Researcher: The target is a bacterial acyl carrier protein: MFEKIRAIIADKLSVNEDEITMETAFIDDLNADSLDIVELIMALEDELDMEIADEDAEKFVTVGDVVEYIKEHKGE

The starting antibody Fv is: VH: QVQLVQSGAEVKKPGASVKVSCKASGYTFASYALHWVRQAPGQGLEWMGYIYPKTGIIKYNEKFRGKATMTSDTSASTAYMELSSLRSDDTAVYYCARLPGYLGSRGYWGQGTTVTVSS VL: DIVMTQSPSTLSASVGDRVTITCKASQDIHRFLAWYQQKPGKAPKLLISDATKLQSGVPSRFSGSGSGTEFTLTISSLQPDDFATYFCQQYLRFPYTFGQGTKLEIK

This is the structural model for those sequences.
């Protein structure tokens, strides 16, 4: 699960997969802005065939936040 | 319901420090970044930074780096901001807030803490 | 930093008037704009996010429009409770920045 999510993040934010860990912060470490994060959420929904509620996505500060959310809501 | 309750007003002399608290309730404190915003008398609003309590990540506005120190105590659902080496131009109302974020959700503000620095 | 410029700085109006307040961003902020109302001695209150999204509990006489670099807050029929200071804020990129404010006064 982490590996798949990491690949999506690396592609959408144009960063090296090797830079990404569970502790990686989208803004501070990957220099993402609000548009980048909205587009990433859309890519995650499409690639993973799921819906992410807006209030849940507000919690996404680190890559780990995303991984934990996906695991809880996909049961993987 | 979400509440952010801040510590009371402070009067300080130049050179002192002050620590403002912001106690959160009605939501999972650790899961959301908590922002600090200041408003000098008769002035607009200035974003100071945020703390993400779950991991301890802090982002400062560079204007306030070295002046402000943000911390949190997750077990107490409380965020803190300490201002050091106070000067008269640090006189302001200081707010903690959950800002709308990139999805434009709800915003929640503390009642504000007035810090007055006078000689 | 992204500079947010509001106009006018002060607006005098009467109950029942339609008023507009504008906010210009120094660069494209897409839809990442919020509007706040602030009364003396009180914290700001979020009225609108995403440039146009009215917050729960905010009267429908408030509306937002615009995208990119120009944004407008409109109050269709002023009520006594609406006399306050209004701020725009961008949240595309840190540091988050606010407009200087527009004080809406009773004529």
């Amino acid at each position: 699960m982490f590996e798949k999510i990491r690949a999506i993040i690396a592609d959408k934010l144009s960063v090296n997969e090797d830079e990404i860990t569970m502790e990686t912060a989208f803004i501070d470490d990957l220099n993402a802005d609000s548009l980048d994060i909205v587009e990433l959420i859309m890519a995650l929904e499409d690639e993973l065939d799921m819906e992410i509620a807006d209030e849940d996505a507000e919690k996404f500060v680190t890559v780990g936040d995303v991984v934990e959310y996906i695991k809880e809501h996909k049961g993987e | 319901q979400v509440q952010l309750v801040q510590s009371g007003a402070e009067v300080k002399k130049p050179g002192a420090s002050v620590k403002v608290s912001c106690k959160a309730s009605g939501y999972t404190f650790a899961s959301y970044a908590l922002h600090w915003v200041r408003q000098a008398p008769g002035q607009g609003l200035e974003w100071m930074g945020y703390i993400y309590p779950k991991t301890g990540i802090i982002k400062y506005n560079e204007k306030f780096r070295g002046k402000a120190t943000m911390t949190s105590d997750t077990s107490a659902s409380t965020a803190y901001m300490e201002l050091s080496s106070l000067r008269s131009d640090d006189t302001a109302v200081y707010y903690c807030a959950r800002l709308p974020g990139y999805l434009g959700s709800r915003g929640y503000w503390g009642q504000g803490t007035t810090v007055t620095v006078s000689s | 930093d992204i500079v947010m410029t509001q106009s006018p700085s002060t607006l005098s109006a009467s109950v029942g008037d339609r008023v507009t307040i504008t906010c210009k961003a120094s660069q494209d902020i897409h839809r990442f704009l919020a509007w706040y109302q602030q009364k003396p001695g009180k914290a700001p209150k979020l009225l609108i996010s995403d440039a146009t999204k009215l917050q729960s509990g905010v009267p429908s006489r408030f509306s937002g429009s615009g995208s990119g670099t120009e944004f407008t807050l409109t109050i269709s029929s002023l009520q006594p409770d609406d006399f306050a200071t209004y701020f725009c804020q961008q949240y595309l990129r840190f540091p988050y920045t606010f407009g200087q404010g527009t004080k809406l006064e009773i004529k």

Modeller: All structures and binding effects here are computed predictions, not laboratory measurements.

Researcher: Round one is L103N in the heavy chain (HC), numbering each chain sequentially. This CDR-H3 leucine rests against target D54 and A57. Does the variant enhance binding?

Modeller: No, it sharply reduces predicted binding. The variant has no reliable placement on the target, so its contacts are unknown. Possibly asparagine gives up the leucine's packing without adequate compensation.

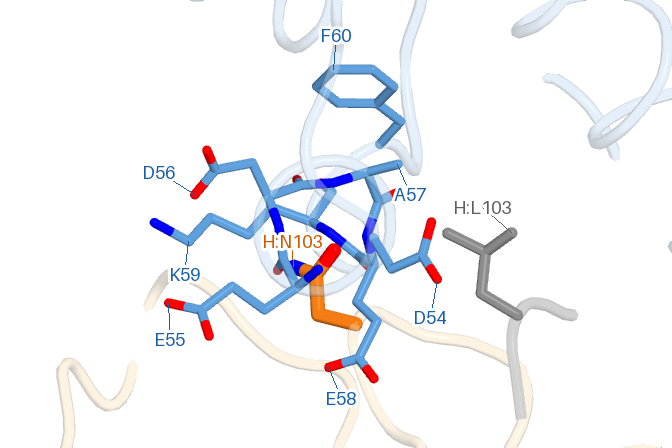
HC L103N overlaid on the starting pose near target D54, A57 and E58, with the old side chain gray, the new one orange and target residues blue. Each close-up shows one of several predicted models, with close polar atoms joined by dashes; the text counts only contacts that most of the models share.

Researcher: Does HC L103F, replacing that same leucine against target D54 and A57, improve complementarity?

Modeller: Yes, predicted binding improves, and this becomes the working design. Phenylalanine keeps those contacts and also reaches target V38 and I41. The larger ring probably helps by covering these nonpolar helix residues.

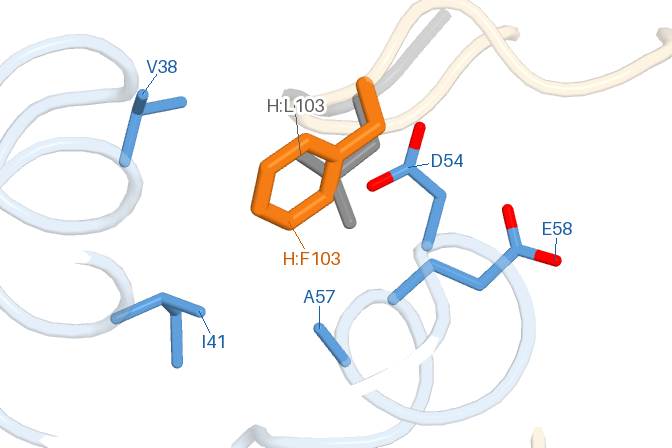
HC L103F with target V38, I41, D54, A57 and E58.

Researcher: HC A33, in CDR-H1, has no consistent contact with the target. Is A33L an upgrade?

Modeller: Yes, a large predicted upgrade, and it joins the working design. Leucine reaches target V61, plausibly filling a nonpolar space that alanine leaves open. Changes elsewhere may contribute: HC Y50 gains a hydrogen bond to target D28, HC K59 meets target I27, and the HC F103 backbone hydrogen-bonds to target E58, although HC Y32 loses contact with that glutamate.

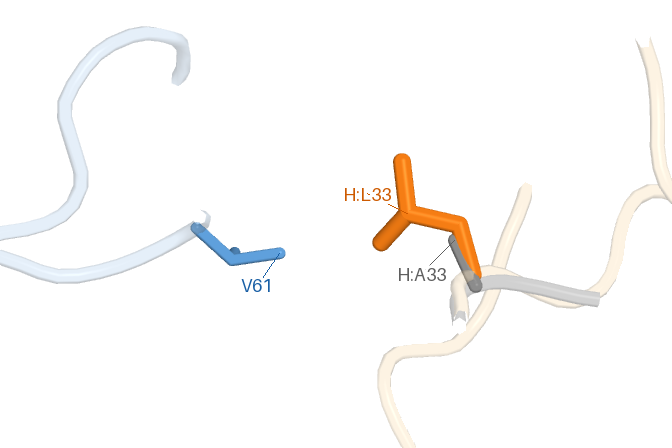
HC A33L with target V61.

Researcher: The next round pairs an HC swap with one in the light chain (LC): HC G101Y/LC F32N. The CDR-H3 glycine only grazes target E58, while the CDR-L1 phenylalanine lies against target S34, L35 and V38. Does this variant enhance binding?

Modeller: No, it greatly reduces modelled binding. The tyrosine contacts target I27 and E58, but the asparagine only brushes target S34. Target E58 trades its contacts with HC F103 for HC Y32 and R98, and HC Y50 loses its bond to target D28. Uncovering the target's nonpolar helix surface is a plausible cost, though this round cannot separate the swaps.

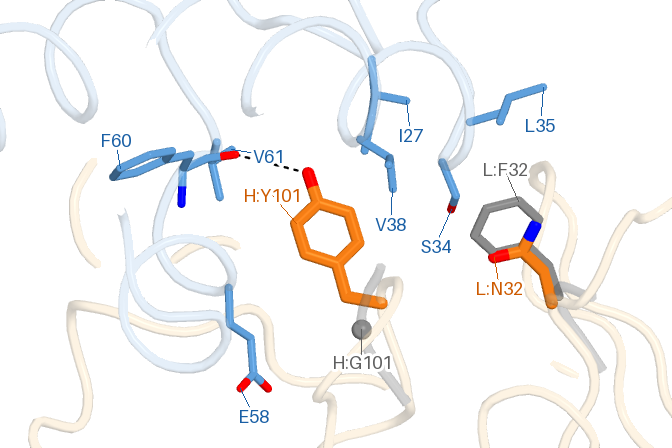
HC G101Y/LC F32N with target I27, S34, L35, V38 and E58.

Researcher: HC Y32, in CDR-H1, leans on target K59. Does Y32G improve the fit at the interface?

Modeller: No, predicted binding becomes much worse. Glycine makes no lasting contact, and the antibody shifts on the target. The ring may brace the binding orientation, and glycine may also loosen the loop.

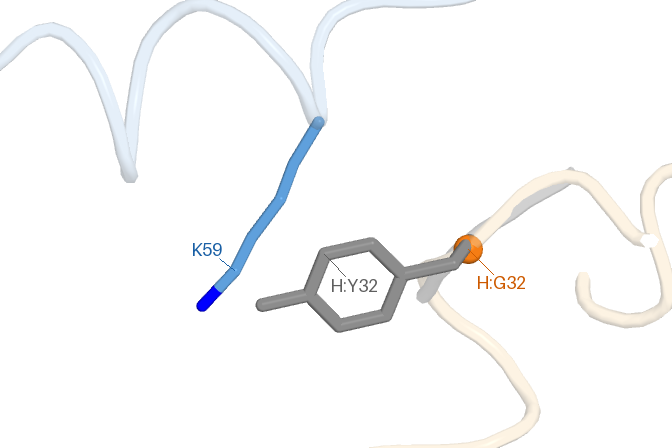
HC Y32G with target K59.

Researcher: Is LC F32E, changing only the ring that covers target S34, L35 and V38, an upgrade?

Modeller: No, a large predicted downgrade. Glutamate retains only the contact with target S34. Target E58 loses hydrogen bonds from HC F103, G104 and S105 while gaining contacts with HC Y32 and R98, and HC Y102 meets target I27. Like asparagine earlier, glutamate abandons target L35 and V38, suggesting that this patch needs a hydrophobic partner.

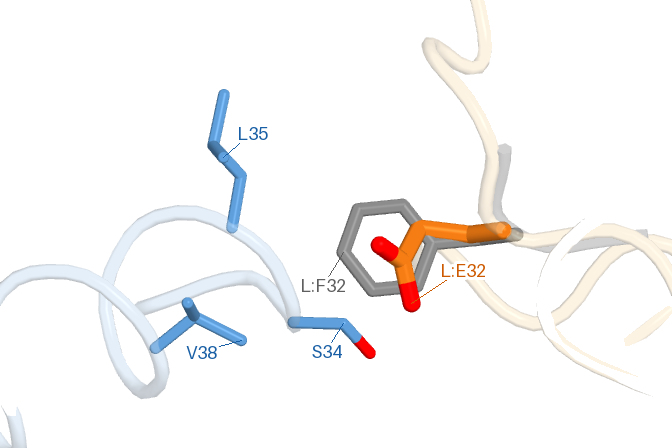
LC F32E with target S34, L35 and V38.

Researcher: Next is HC G56D/Y102P. The CDR-H2 glycine has no regular target contact, and the CDR-H3 tyrosine touches target S34, I37 and E58. Does the pair enhance binding?

Modeller: Yes, it enhances predicted binding, and both swaps enter the working design. Aspartate has no regular contact either, while proline stays against target S34 and I37. HC F103 now reaches target I37, and target E58 gains packing from HC Y32 and a salt bridge from HC R98. Hydrogen bonds disappear between HC Y50 and target D28, and between the HC F103 and G104 backbones and target E58. Proline may stiffen the loop in a useful shape, but neither swap can be credited alone.

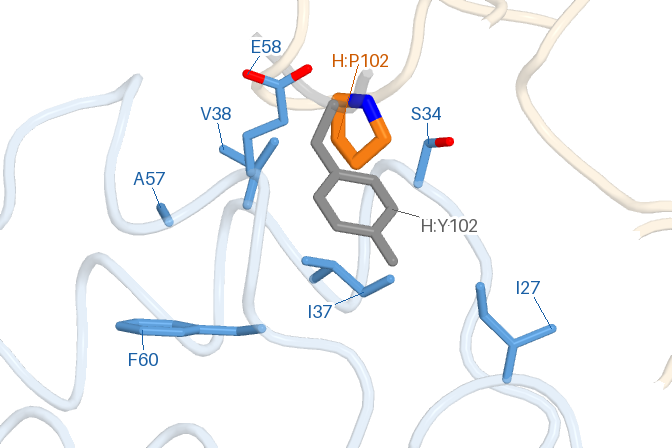
HC Y102P with target S34, I37, V38, A57 and E58.

Researcher: HC I58, in CDR-H2, only skims target D28. Does I58L improve complementarity?

Modeller: No, predicted binding is essentially unchanged, so isoleucine stays. Leucine skims the same aspartate, and exchanging similar side chains at so marginal a contact probably matters little.

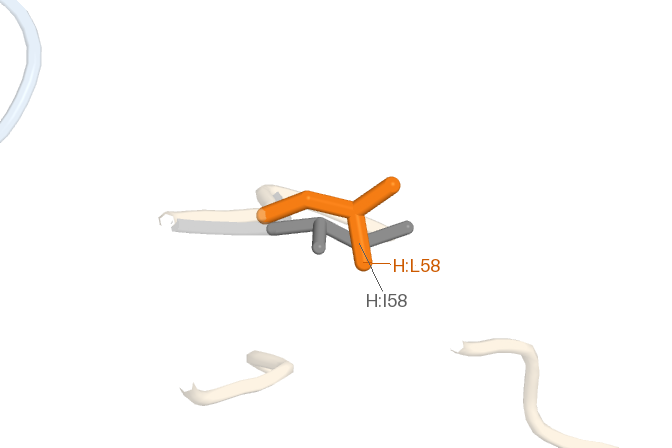
HC I58L, with no target residue near enough to show.

Researcher: HC L33 sits against target V61. Is L33N an upgrade?

Modeller: No, a steep downgrade in the predictions. Asparagine hardly reaches the valine, and LC R93 loses its packing against target D33. Since asparagine is close to leucine in size and alanine also does worse, the position seems to need both reach and nonpolar character.

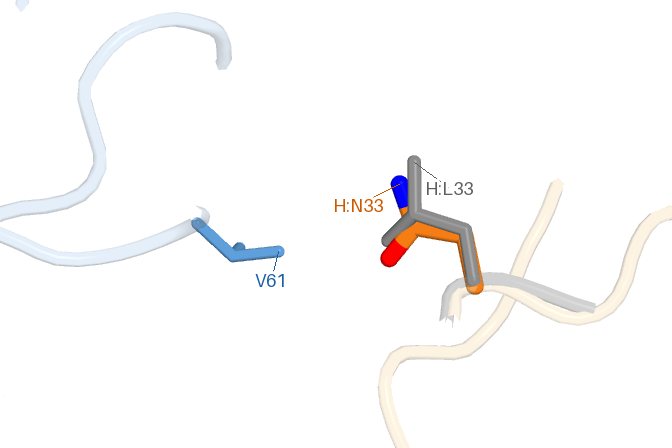
HC L33N with target V61.

Researcher: HC F103 now touches target I37, V38, I41, D54, A57 and E58. Does F103H enhance binding?

Modeller: No, it reduces expected binding. Histidine keeps target V38, I41, D54 and A57 and adds a hydrogen bond to that aspartate, but loses target I37 and E58. The new bond apparently does not make up for placing a more polar ring against a hydrophobic surface.

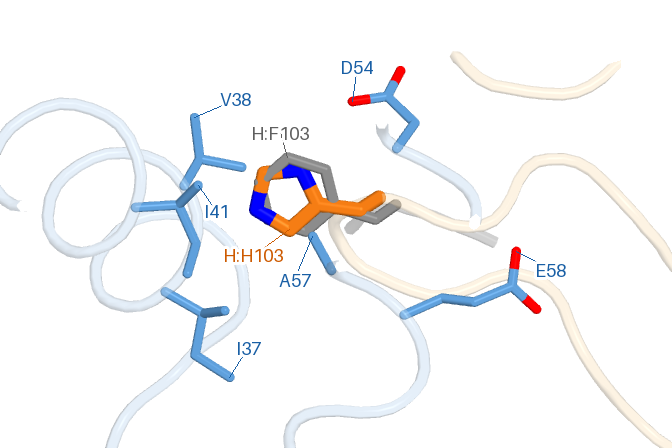
HC F103H with target I37, V38, I41, D54, A57 and E58.

Researcher: Does HC F103T, replacing the same broadly packed phenylalanine, improve complementarity?

Modeller: No, modelled binding is about the same, and phenylalanine stays. Threonine lies against only target D54 and A57, but hydrogen-bonds to the target backbone at D54 and E58. LC R93 also loses its packing against target D33. The backbone bonds may offset the smaller contact area, so polarity alone cannot explain the asparagine and histidine results. Geometry probably matters too.

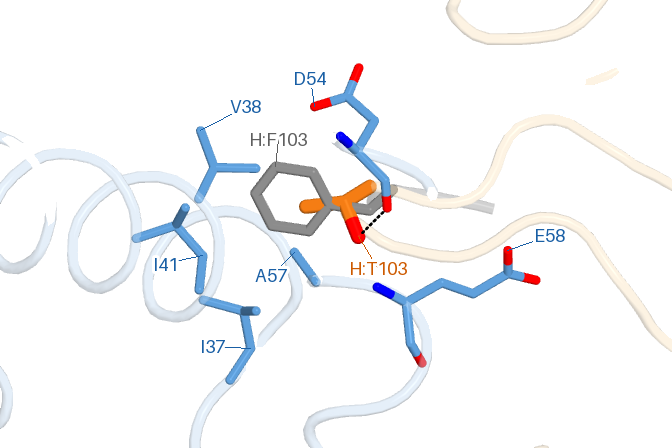
HC F103T with target I37, V38, I41, D54, A57 and E58.

Researcher: HC S31, in CDR-H1, touches target K59. Is S31E an upgrade?

Modeller: No, more of a predicted sidegrade, and it is not kept. Glutamate preserves the contact and adds a salt bridge to the lysine. The attraction may be cancelled by the cost of drawing charged groups out of water.

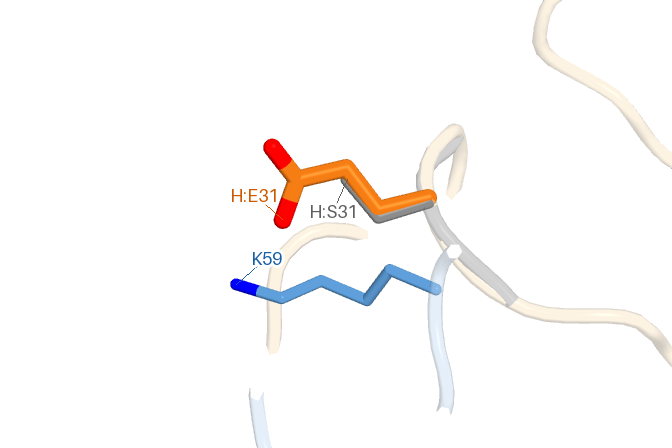
HC S31E with target K59.

Researcher: HC Y50W/K59R alters CDR-H2. The tyrosine lightly touches target I27 and D28, while the lysine rests on target I27 and forms a salt bridge with target D28. Does this variant enhance binding?

Modeller: No, it reduces predicted binding. Tryptophan settles against target I27, while arginine keeps the salt bridge but leaves that isoleucine. The contacts are largely redistributed, so they do not explain the decline, and either swap could be responsible.

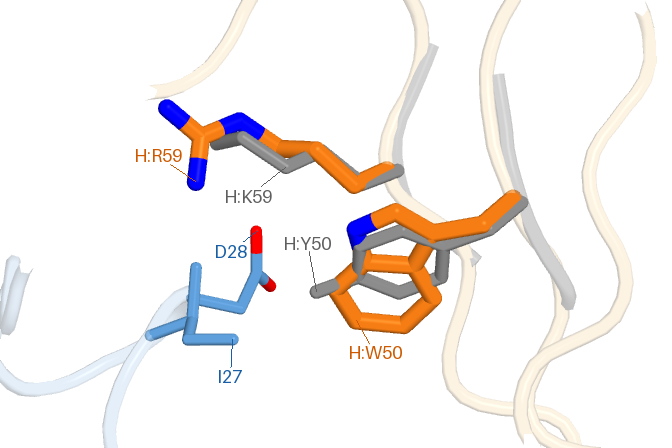
HC Y50W/K59R with target I27 and D28.

Researcher: HC Y52, also in CDR-H2, lies against target V61 and D65 and hydrogen-bonds to the latter. Does Y52N improve the fit?

Modeller: No, computed binding worsens. Asparagine instead touches and hydrogen-bonds to target D28. HC Y50 engages target I27 and D28, and HC Y32 bonds to target E58 but leaves target K59. HC L33 also loses target V61, and HC K54 loses its salt bridge to target E68. The new polar contacts seem a poor exchange for covering the valine and holding the neighbouring helix.

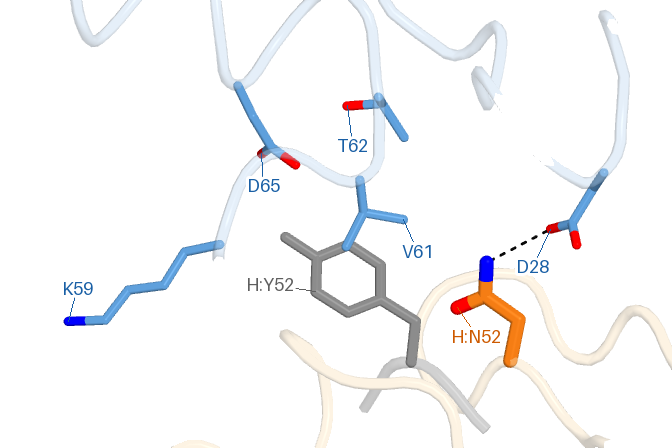
HC Y52N with target D28, K59, V61, T62 and D65.

Researcher: LC R31, in CDR-L1, makes glancing contact with target V38. Is R31H an upgrade?

Modeller: No, the prediction is a sidegrade, so arginine stays. Histidine has no persistent target contact, suggesting that the original one contributes little.

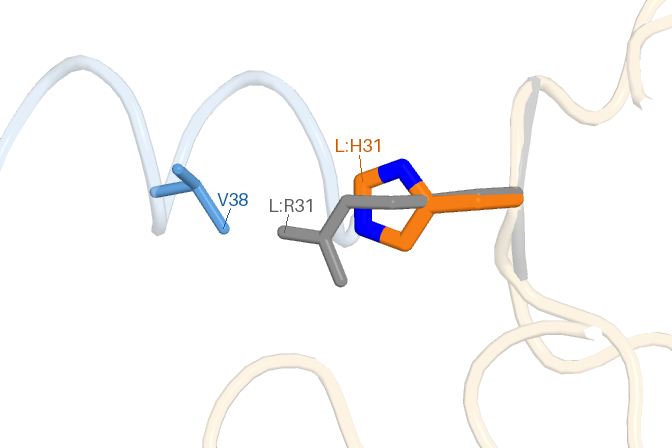
LC R31H with target V38.

Researcher: Which design is best overall?

Modeller: The working design carrying HC A33L/G56D/Y102P/L103F, with LC unchanged. It is predicted to bind far better than the start, and its interface is modelled with confidence. Its sequence is: VH: QVQLVQSGAEVKKPGASVKVSCKASGYTFASYLLHWVRQAPGQGLEWMGYIYPKTDIIKYNEKFRGKATMTSDTSASTAYMELSSLRSDDTAVYYCARLPGPFGSRGYWGQGTTVTVSS VL: DIVMTQSPSTLSASVGDRVTITCKASQDIHRFLAWYQQKPGKAPKLLISDATKLQSGVPSRFSGSGSGTEFTLTISSLQPDDFATYFCQQYLRFPYTFGQGTKLEIK

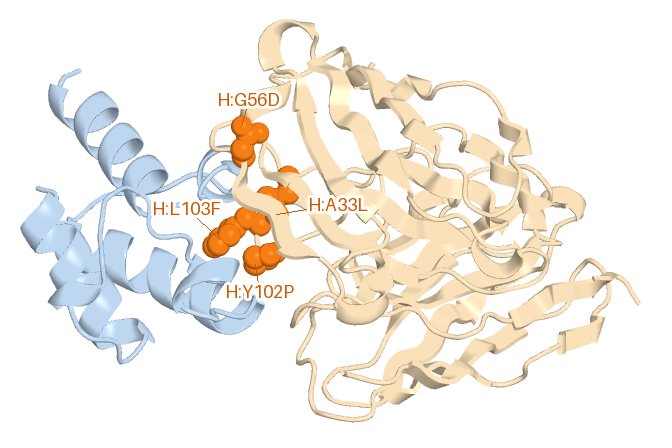
The whole final complex, with the target pale blue, the binder pale orange and side chains that differ from the start as orange spheres.

Researcher: What does this target want from a binder?

Modeller: Although the target is acidic, the predictions chiefly favor covering its nonpolar patches. That means leucine at HC 33 and tyrosine at HC 52 over target V61, and phenylalanine at LC 32 over target L35 and V38. They also favor tyrosine at HC 32 against target K59. At HC 103, phenylalanine spans target I37, V38, I41 and A57, though threonine with backbone hydrogen bonds does about as well. HC D56 and P102 are supported only as a pair.

Around that core, the best model keeps basic residues facing acids: HC K54 with target D65 and E68, HC K59 with target D28, HC R98 with target E58, and LC R93 with target D33. The LC Y91 and L92 backbones hydrogen-bond to target S34.

The predictions argue against asparagine at HC 33, 52 or 103, histidine at HC 103, glycine at HC 32 and glutamate at LC 32, as well as the pairs HC G101Y/LC F32N and HC Y50W/K59R. An added salt bridge or hydrogen bond does not by itself promise better predicted binding, especially when it costs hydrophobic packing.